Q: One tyrosine stands out on this target, sitting in a loop with several binder side chains gathered around it. The protein is Immunity protein 22 from Paenibacillus, or possibly one domain of it.

Target sequence: MNCFEKNVVSVWYGHFASDDELFDYIEINYPEDENEDVFSGFLNDHEIDDFDEDFAEGVFLINGADDDIKDVSYVDSFLFPLLNDLGKIDGKYNSLFFIYDCNTSSLPEKNGDKMRFLATYPYFLNK

Starting binder, a 90-residue minibinder: MLKYLKRKLELLDSVRDDPEYLAIIMFMLRLRLGRIIKEYFPELAEEFERRDRIQSGYSGYGLPESVEDVYEIYRIIRDILEKAIAKLES

Co-folded model of the target and the binder:
Amino acid sequence: MNCFEKNVVSVWYGHFASDDELFDYIEINYPEDENEDVFSGFLNDHEIDDFDEDFAEGVFLINGADDDIKDVSYVDSFLFPLLNDLGKIDGKYNSLFFIYDCNTSSLPEKNGDKMRFLATYPYFLNK
Amino acid sequence: MLKYLKRKLELLDSVRDDPEYLAIIMFMLRLRLGRIIKEYFPELAEEFERRDRIQSGYSGYGLPESVEDVYEIYRIIRDILEKAIAKLES
């Protein structure tokens, strides 16, 4: 499933035992056989073909969302709706995953066992 | 590593007519490309640092003040990608 959409960011949340487990789950793996598709636990669970790893950011929360997401790319342009939506989550989470230029809101597999889809937000350049 | 570098070169070329979006892409790749240059192509590090000085010369988040600065950064990054790809293919 190709999720490309310019100037939006899709966000997932989940709970992992450690930051290492989060990053192992989201890390894109390149097979030695160039004809085989790239993969990750995240791609497999959400049936996404690929995403640009430079456009993907994982955050393991230590001090809470307000503090831990301050350096997320372009976060100022979508911070308020993000924090509002995070405040509505009815369970525990300690991990966020951001994919820029990807809209997954209509995907049938947007929720998985390890991470659930939160929302897709527009982001923009600060001038 | 070769596949990554080729994907980035193709991406930059595909969007070069959209300088605002080109600027976003060049900002997003900065950390991973920087690590690659520092570790595997240190001879290109000075050129990559020139890019950083242009990119950091405006208010926050790595956005250049002018389209001319965007294209100056683009020429630097494109040159770095081409040189790195050529070294890996030789």

How do they meet?

A: That tyrosine is the target's Y74. Binder helix 2 lies against it and neighboring F55, Y100, Y123 and L125, while helix 1 faces the target's acidic D52, E53 and D54. All structures and binding changes here are computed, not measured in the lab. Each mutant is compared with the reference, the best design so far.

Q: True or false: relative to the starting binder, Y4F+Y21L would favor binding.

A: False; it is predicted to disfavor binding strongly, and no reliable pose emerges. Binder Y4 in helix 1 hydrogen-bonds to target D54, and Y21 in helix 2 to target D101. Neither replacement has a hydroxyl to offer, though their effects can't be separated.

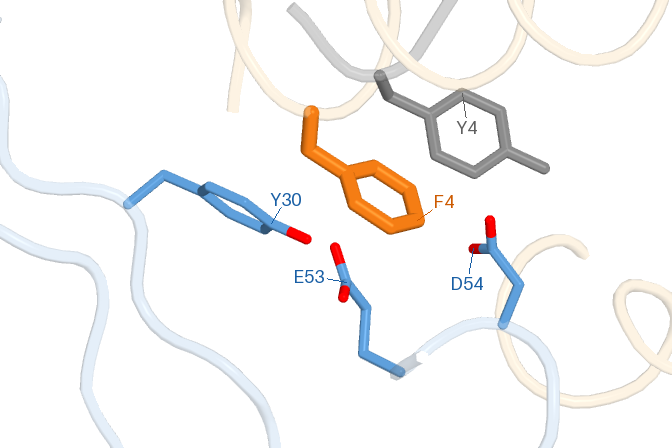
Y4F near target Y30, E53 and D54, with the old side chain gray, the new one orange and target residues blue. Here and below, any dashes link polar atoms that lie close in one sampled model; the text counts only contacts that most of the models share.

Q: I'm curious whether R32Q leaves the target bound more firmly.

A: No, less firmly in the prediction, with the pose uncertain. Binder R32, in helix 2, rests against target E53 and D54 and forms a salt bridge with D54. Shorter, uncharged glutamine probably suits this acidic patch less well.

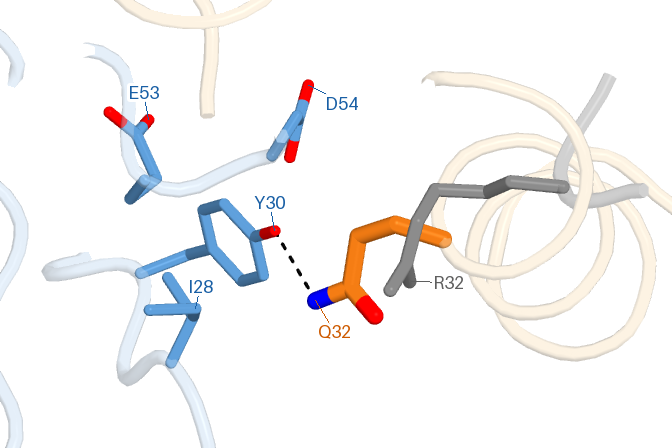
R32Q beside target Y30, E53 and D54.

Q: How's binding affected by I25V+Y61R?

A: Positively, as modelled, so this becomes the reference. Binder V25 keeps isoleucine's contact with target F55. Loop position 61 trades packing on target Y74 for a salt bridge with D76, and binder R32 gains one with target E53. Charge pairing may help, but neither replacement is isolated.

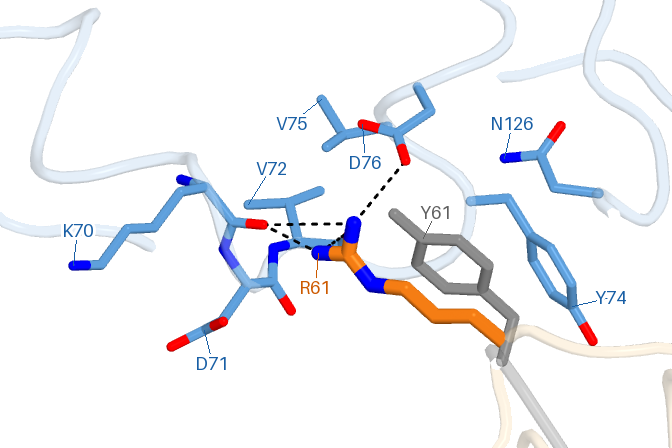
Y61R near target Y74, V75 and D76.

Q: Is M28V+R61L a neutral change?

A: No, it's predicted to be very detrimental, leaving no dependable pose. Binder M28 reaches from helix 2 to target F55, S73, Y74 and Y100. Short, branched valine probably can't span that space, and leucine can't maintain the salt bridge to target D76. Either could be responsible.

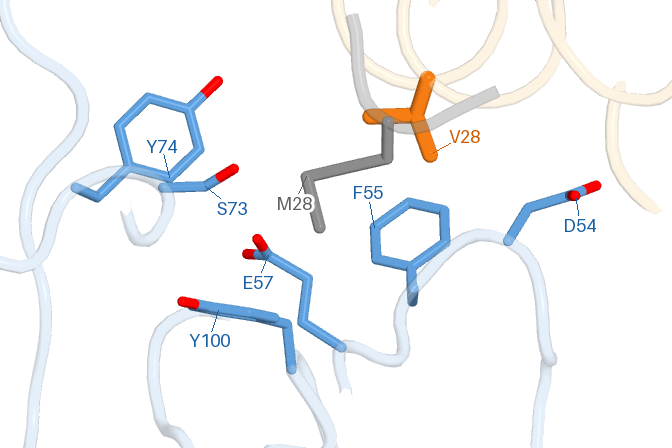
M28V among target F55, S73, Y74 and Y100.

Q: Suppose someone swapped in I24F+L29N+R61Q+E82I. Would that be an upgrade?

A: Yes, a predicted upgrade, and the new reference. Binder F24 keeps isoleucine's contacts with target Y74, Y123 and L125 and extends to F55 and Y100, plausibly filling this aromatic patch better. N29 sits against target D54, which leucine only grazed. Q61 exchanges the salt bridge for hydrogen bonds to the target backbone at K70, V72, V75 and D76. I82, in helix 4, has no lasting target contact. The gain belongs to the set.

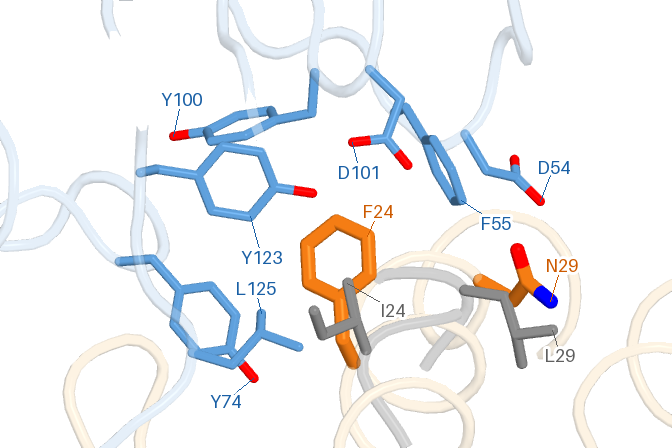
I24F and L29N with target D54, F55, Y74 and Y100.

Q: Tell me whether the F24I+V25I mutant gains or loses affinity.

A: It loses predicted affinity. Restoring both isoleucines improves the contact of binder position 25 with target F55, but position 24 no longer reaches F55 or Y100. That fits a role for the aromatic ring, although position 25 may contribute.

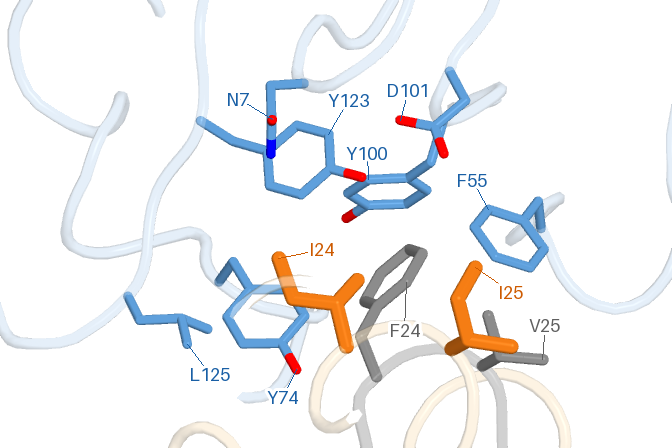
F24I and V25I against target F55, Y74, Y100 and Y123.

Q: True or false: F24I+M28P+R53A+Q61Y would favor binding.

A: False; predicted binding falls sharply, with no trustworthy pose. The mutant gives up the binder's F24 ring, M28 packing and Q61 side-chain amide together, and proline probably distorts helix 2. Binder R53, in helix 3, had no persistent target contact. The blame can't be apportioned.

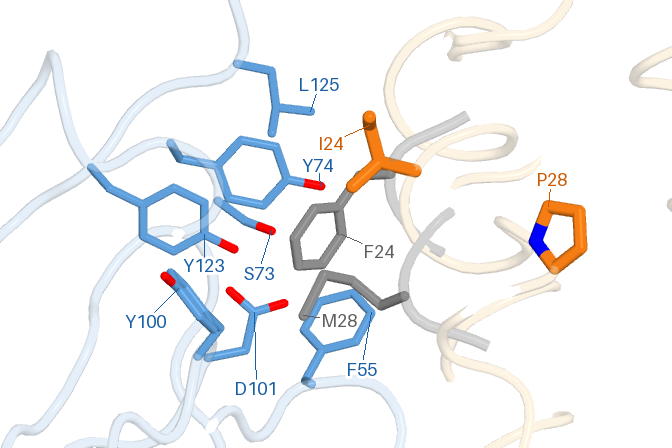
F24I and M28P near target F55, S73, Y74 and Y100.

Q: I'd appreciate your insight on whether N29K holds the target more firmly.

A: No, far less firmly by prediction, and the pose is unresolved. Binder N29 sits against target D54, so a positive charge might seem welcome. Both leucine and asparagine are accommodated here; perhaps lysine is too long, or crowds binder K8 and R32, which already pair with D54.

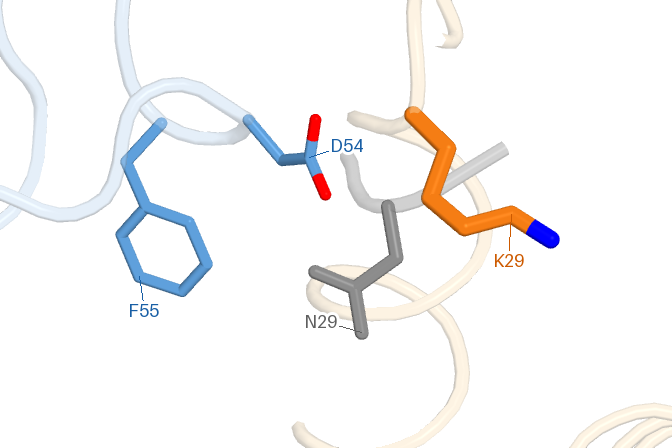
N29K beside target D54 and F55.

Q: How's binding affected by K3S+Q61K?

A: It isn't, really, in the prediction, so the reference stays. Binder S3 hydrogen-bonds to target E34, which lysine only brushed. K61 loses glutamine's bonds to the target backbone and just skims K70, Y74 and D76. The changes may cancel, or both may matter little.

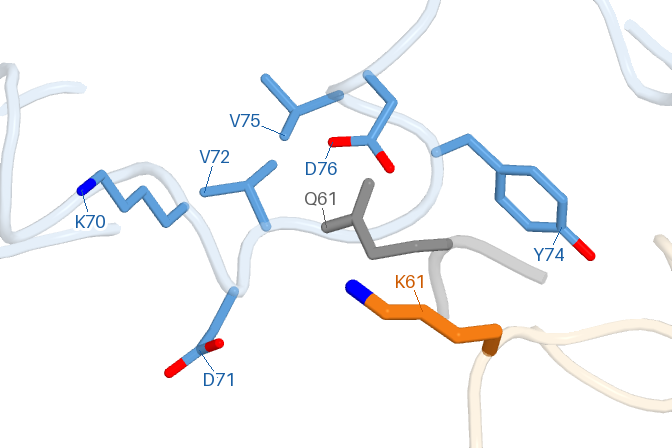
Q61K near target K70, V72, Y74 and D76.

Q: Is L11Q+E20K neutral for binding?

A: No, it's predicted to be beneficial, and both replacements carry forward. In helix 1, binder Q11 hydrogen-bonds to target D52, a polar partner that leucine hardly reached. In helix 2, position 20 trades a hydrogen bond to target N126 for one to the K127 backbone. Both changes also make sense for an acidic target, but their shares are unknown.

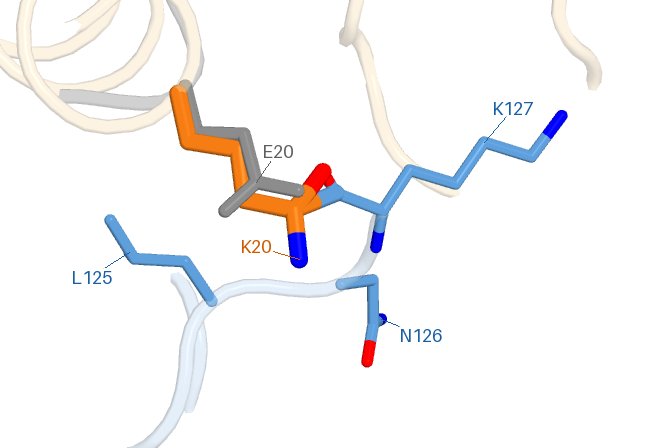
E20K beside target L125, N126 and K127.

Q: Suppose we take Y21W+V25W. Is that an upgrade?

A: No, a large predicted downgrade. Binder W21 lies against target N7, Y123 and L125, losing tyrosine's packing on K6 and hydrogen bond to D101. W25 still touches target F55. The lost bond or the added bulk could explain it.

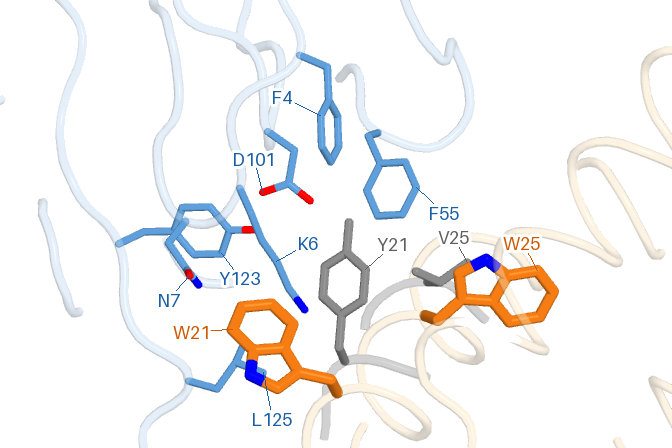
Y21W and V25W among target K6, N7, F55, D101 and Y123.

Q: Tell me whether Y4I gains or loses affinity.

A: It loses a great deal of predicted affinity, and the binder shifts position. Binder Y4 both packs against and hydrogen-bonds to target D54, whereas I4 ends up against target V38 and D50. This lone replacement suggests that the tyrosine helps hold helix 1 in place.

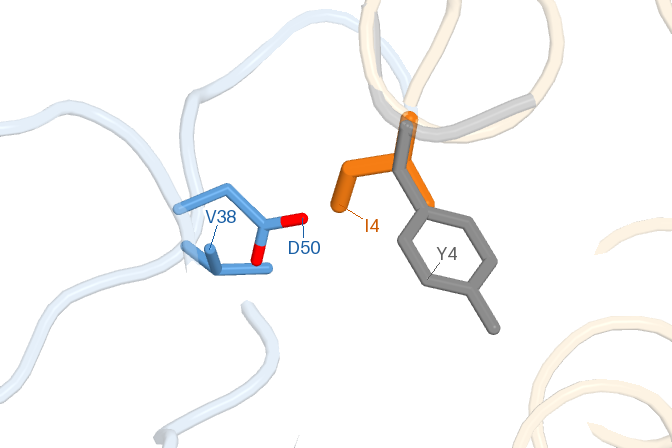
Y4I near target V38 and D50, with the old binder laid onto the new pose.

Q: True or false: Y21F+I82K would favor binding.

A: False; it is expected to disfavor binding heavily. Binder F21 still meets target K6 but loses D101 and L125, and binder F24 slips off target Y100. Position 82 stays clear of the target. The missing hydroxyl is the likelier cause, though K82 could act through the binder's fold.

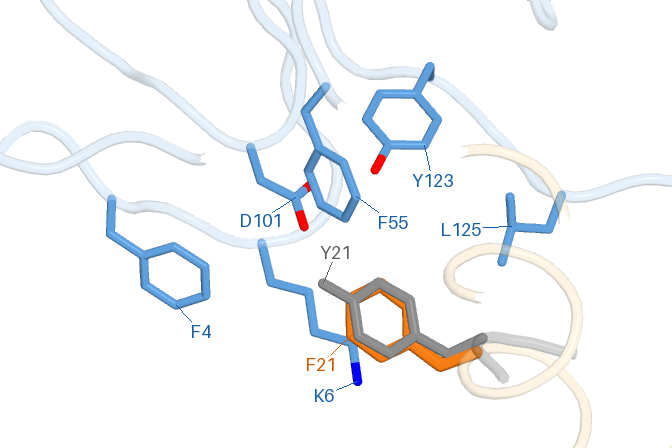
Y21F near target K6, D101 and L125.

Q: I wonder whether A23G leaves the target bound more firmly.

A: No, about as firmly in the model, so the reference keeps alanine. Binder A23, in helix 2, only grazes target Y74, and glycine has no stable contact. The methyl group apparently contributes little.

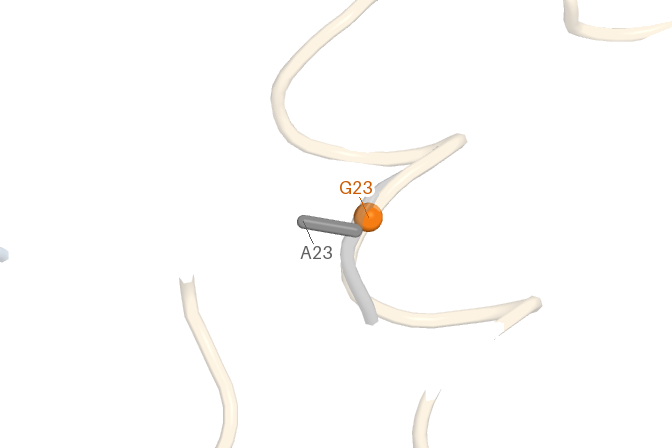
A23G, with no target residue close enough to be drawn.

Q: How's binding affected by F24K+E65Q?

A: Negatively, as computed. Binder K24 gains a salt bridge to target D101 and a hydrogen bond to Y123, but abandons F55, Y74 and Y100. Loop position 65 has no regular target contact either way. The new polar bonds seem not to repay the lost aromatic packing.

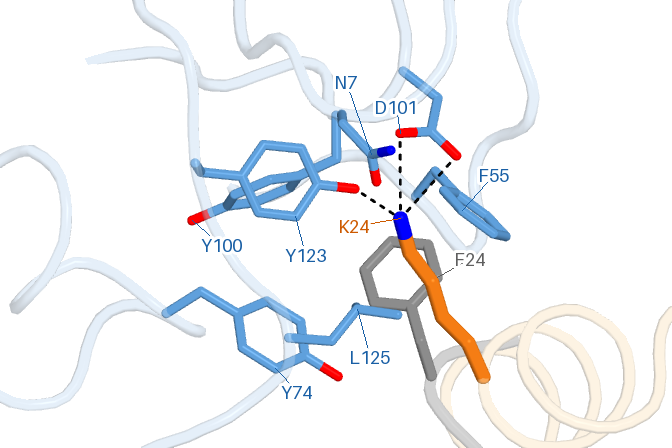
F24K among target F55, Y74, Y100, D101 and Y123.

Q: Is V25K+E65L a neutral change?

A: No, it's strongly detrimental in the prediction. Binder K25 still touches target F55 and adds a salt bridge to D101, while L65 stays off the target, so the contacts don't explain the drop. Burying a charge beside F55 may be costly, but L65 can't be excluded.

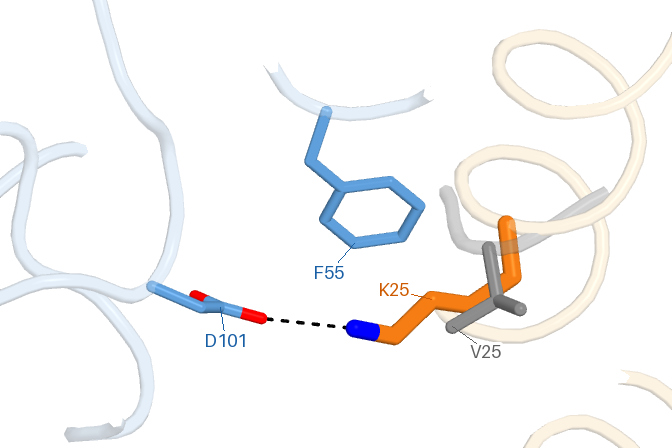
V25K beside target F55 and D101.

Q: Suppose someone swapped in I73L. Would that be an upgrade?

A: Yes, a predicted upgrade, and it is kept. Binder position 73, in helix 4, has no sustained target contact with either side chain. Elsewhere, binder Y4 gains contact with target E53, N29 with D54, and the G62 backbone hydrogen-bonds to Y74, which binder L63 leaves. Altered packing within the binder may be responsible.

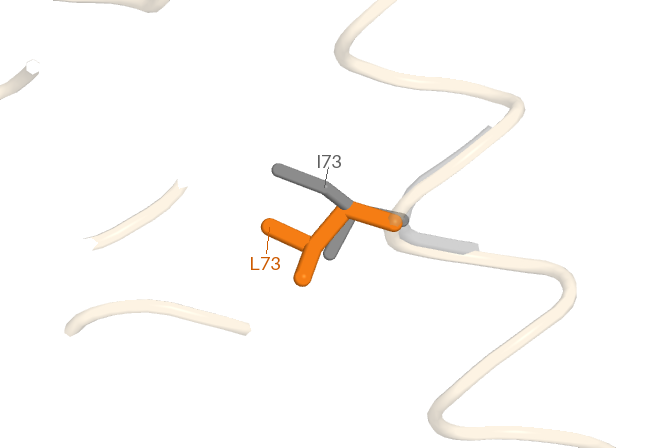
I73L, with no target residue near enough to be drawn.

Q: Which design comes out best overall?

A: That last mutant, which differs from the start by L11Q+E20K+I24F+I25V+L29N+Y61Q+I73L+E82I. It is predicted to bind far better, with a confidently modelled interface.

Final sequence: MLKYLKRKLEQLDSVRDDPKYLAFVMFMNRLRLGRIIKEYFPELAEEFERRDRIQSGYSGQGLPESVEDVYELYRIIRDILIKAIAKLES

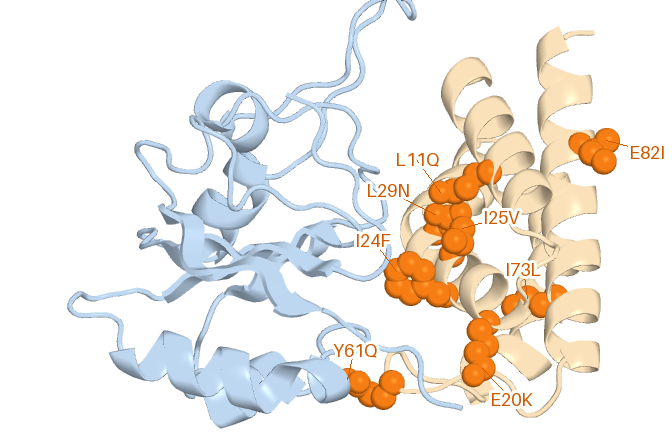
The final complex, with the target pale blue, the binder pale orange and side chains that differ from the start as orange spheres.

Q: What does this target want from a binder?

A: The predictions favor a hydrophobic helix face with polar anchors around it. Binder F24 and M28 cover the target's F55, Y74 and Y100, with F27 against Y74 and a small nonpolar V25 against F55. Tyrosines at binder positions 4 and 21 hydrogen-bond to target D54 and D101. The target's acidic D52, E53 and D54 are met by binder R7, K8 and R32, alongside uncharged Q11 and N29. Binder Q61 bonds to the target backbone around Y74, though the case for glutamine specifically is weaker.

They disfavor replacing Y4, neutralizing R32 or putting lysine at binder position 29. Mutants with combined replacements also caution against losing the Y21 hydroxyl, shrinking F24 or M28, proline in helix 2, tryptophan at 25, and lysine at 24 or 25, even where it gains a salt bridge.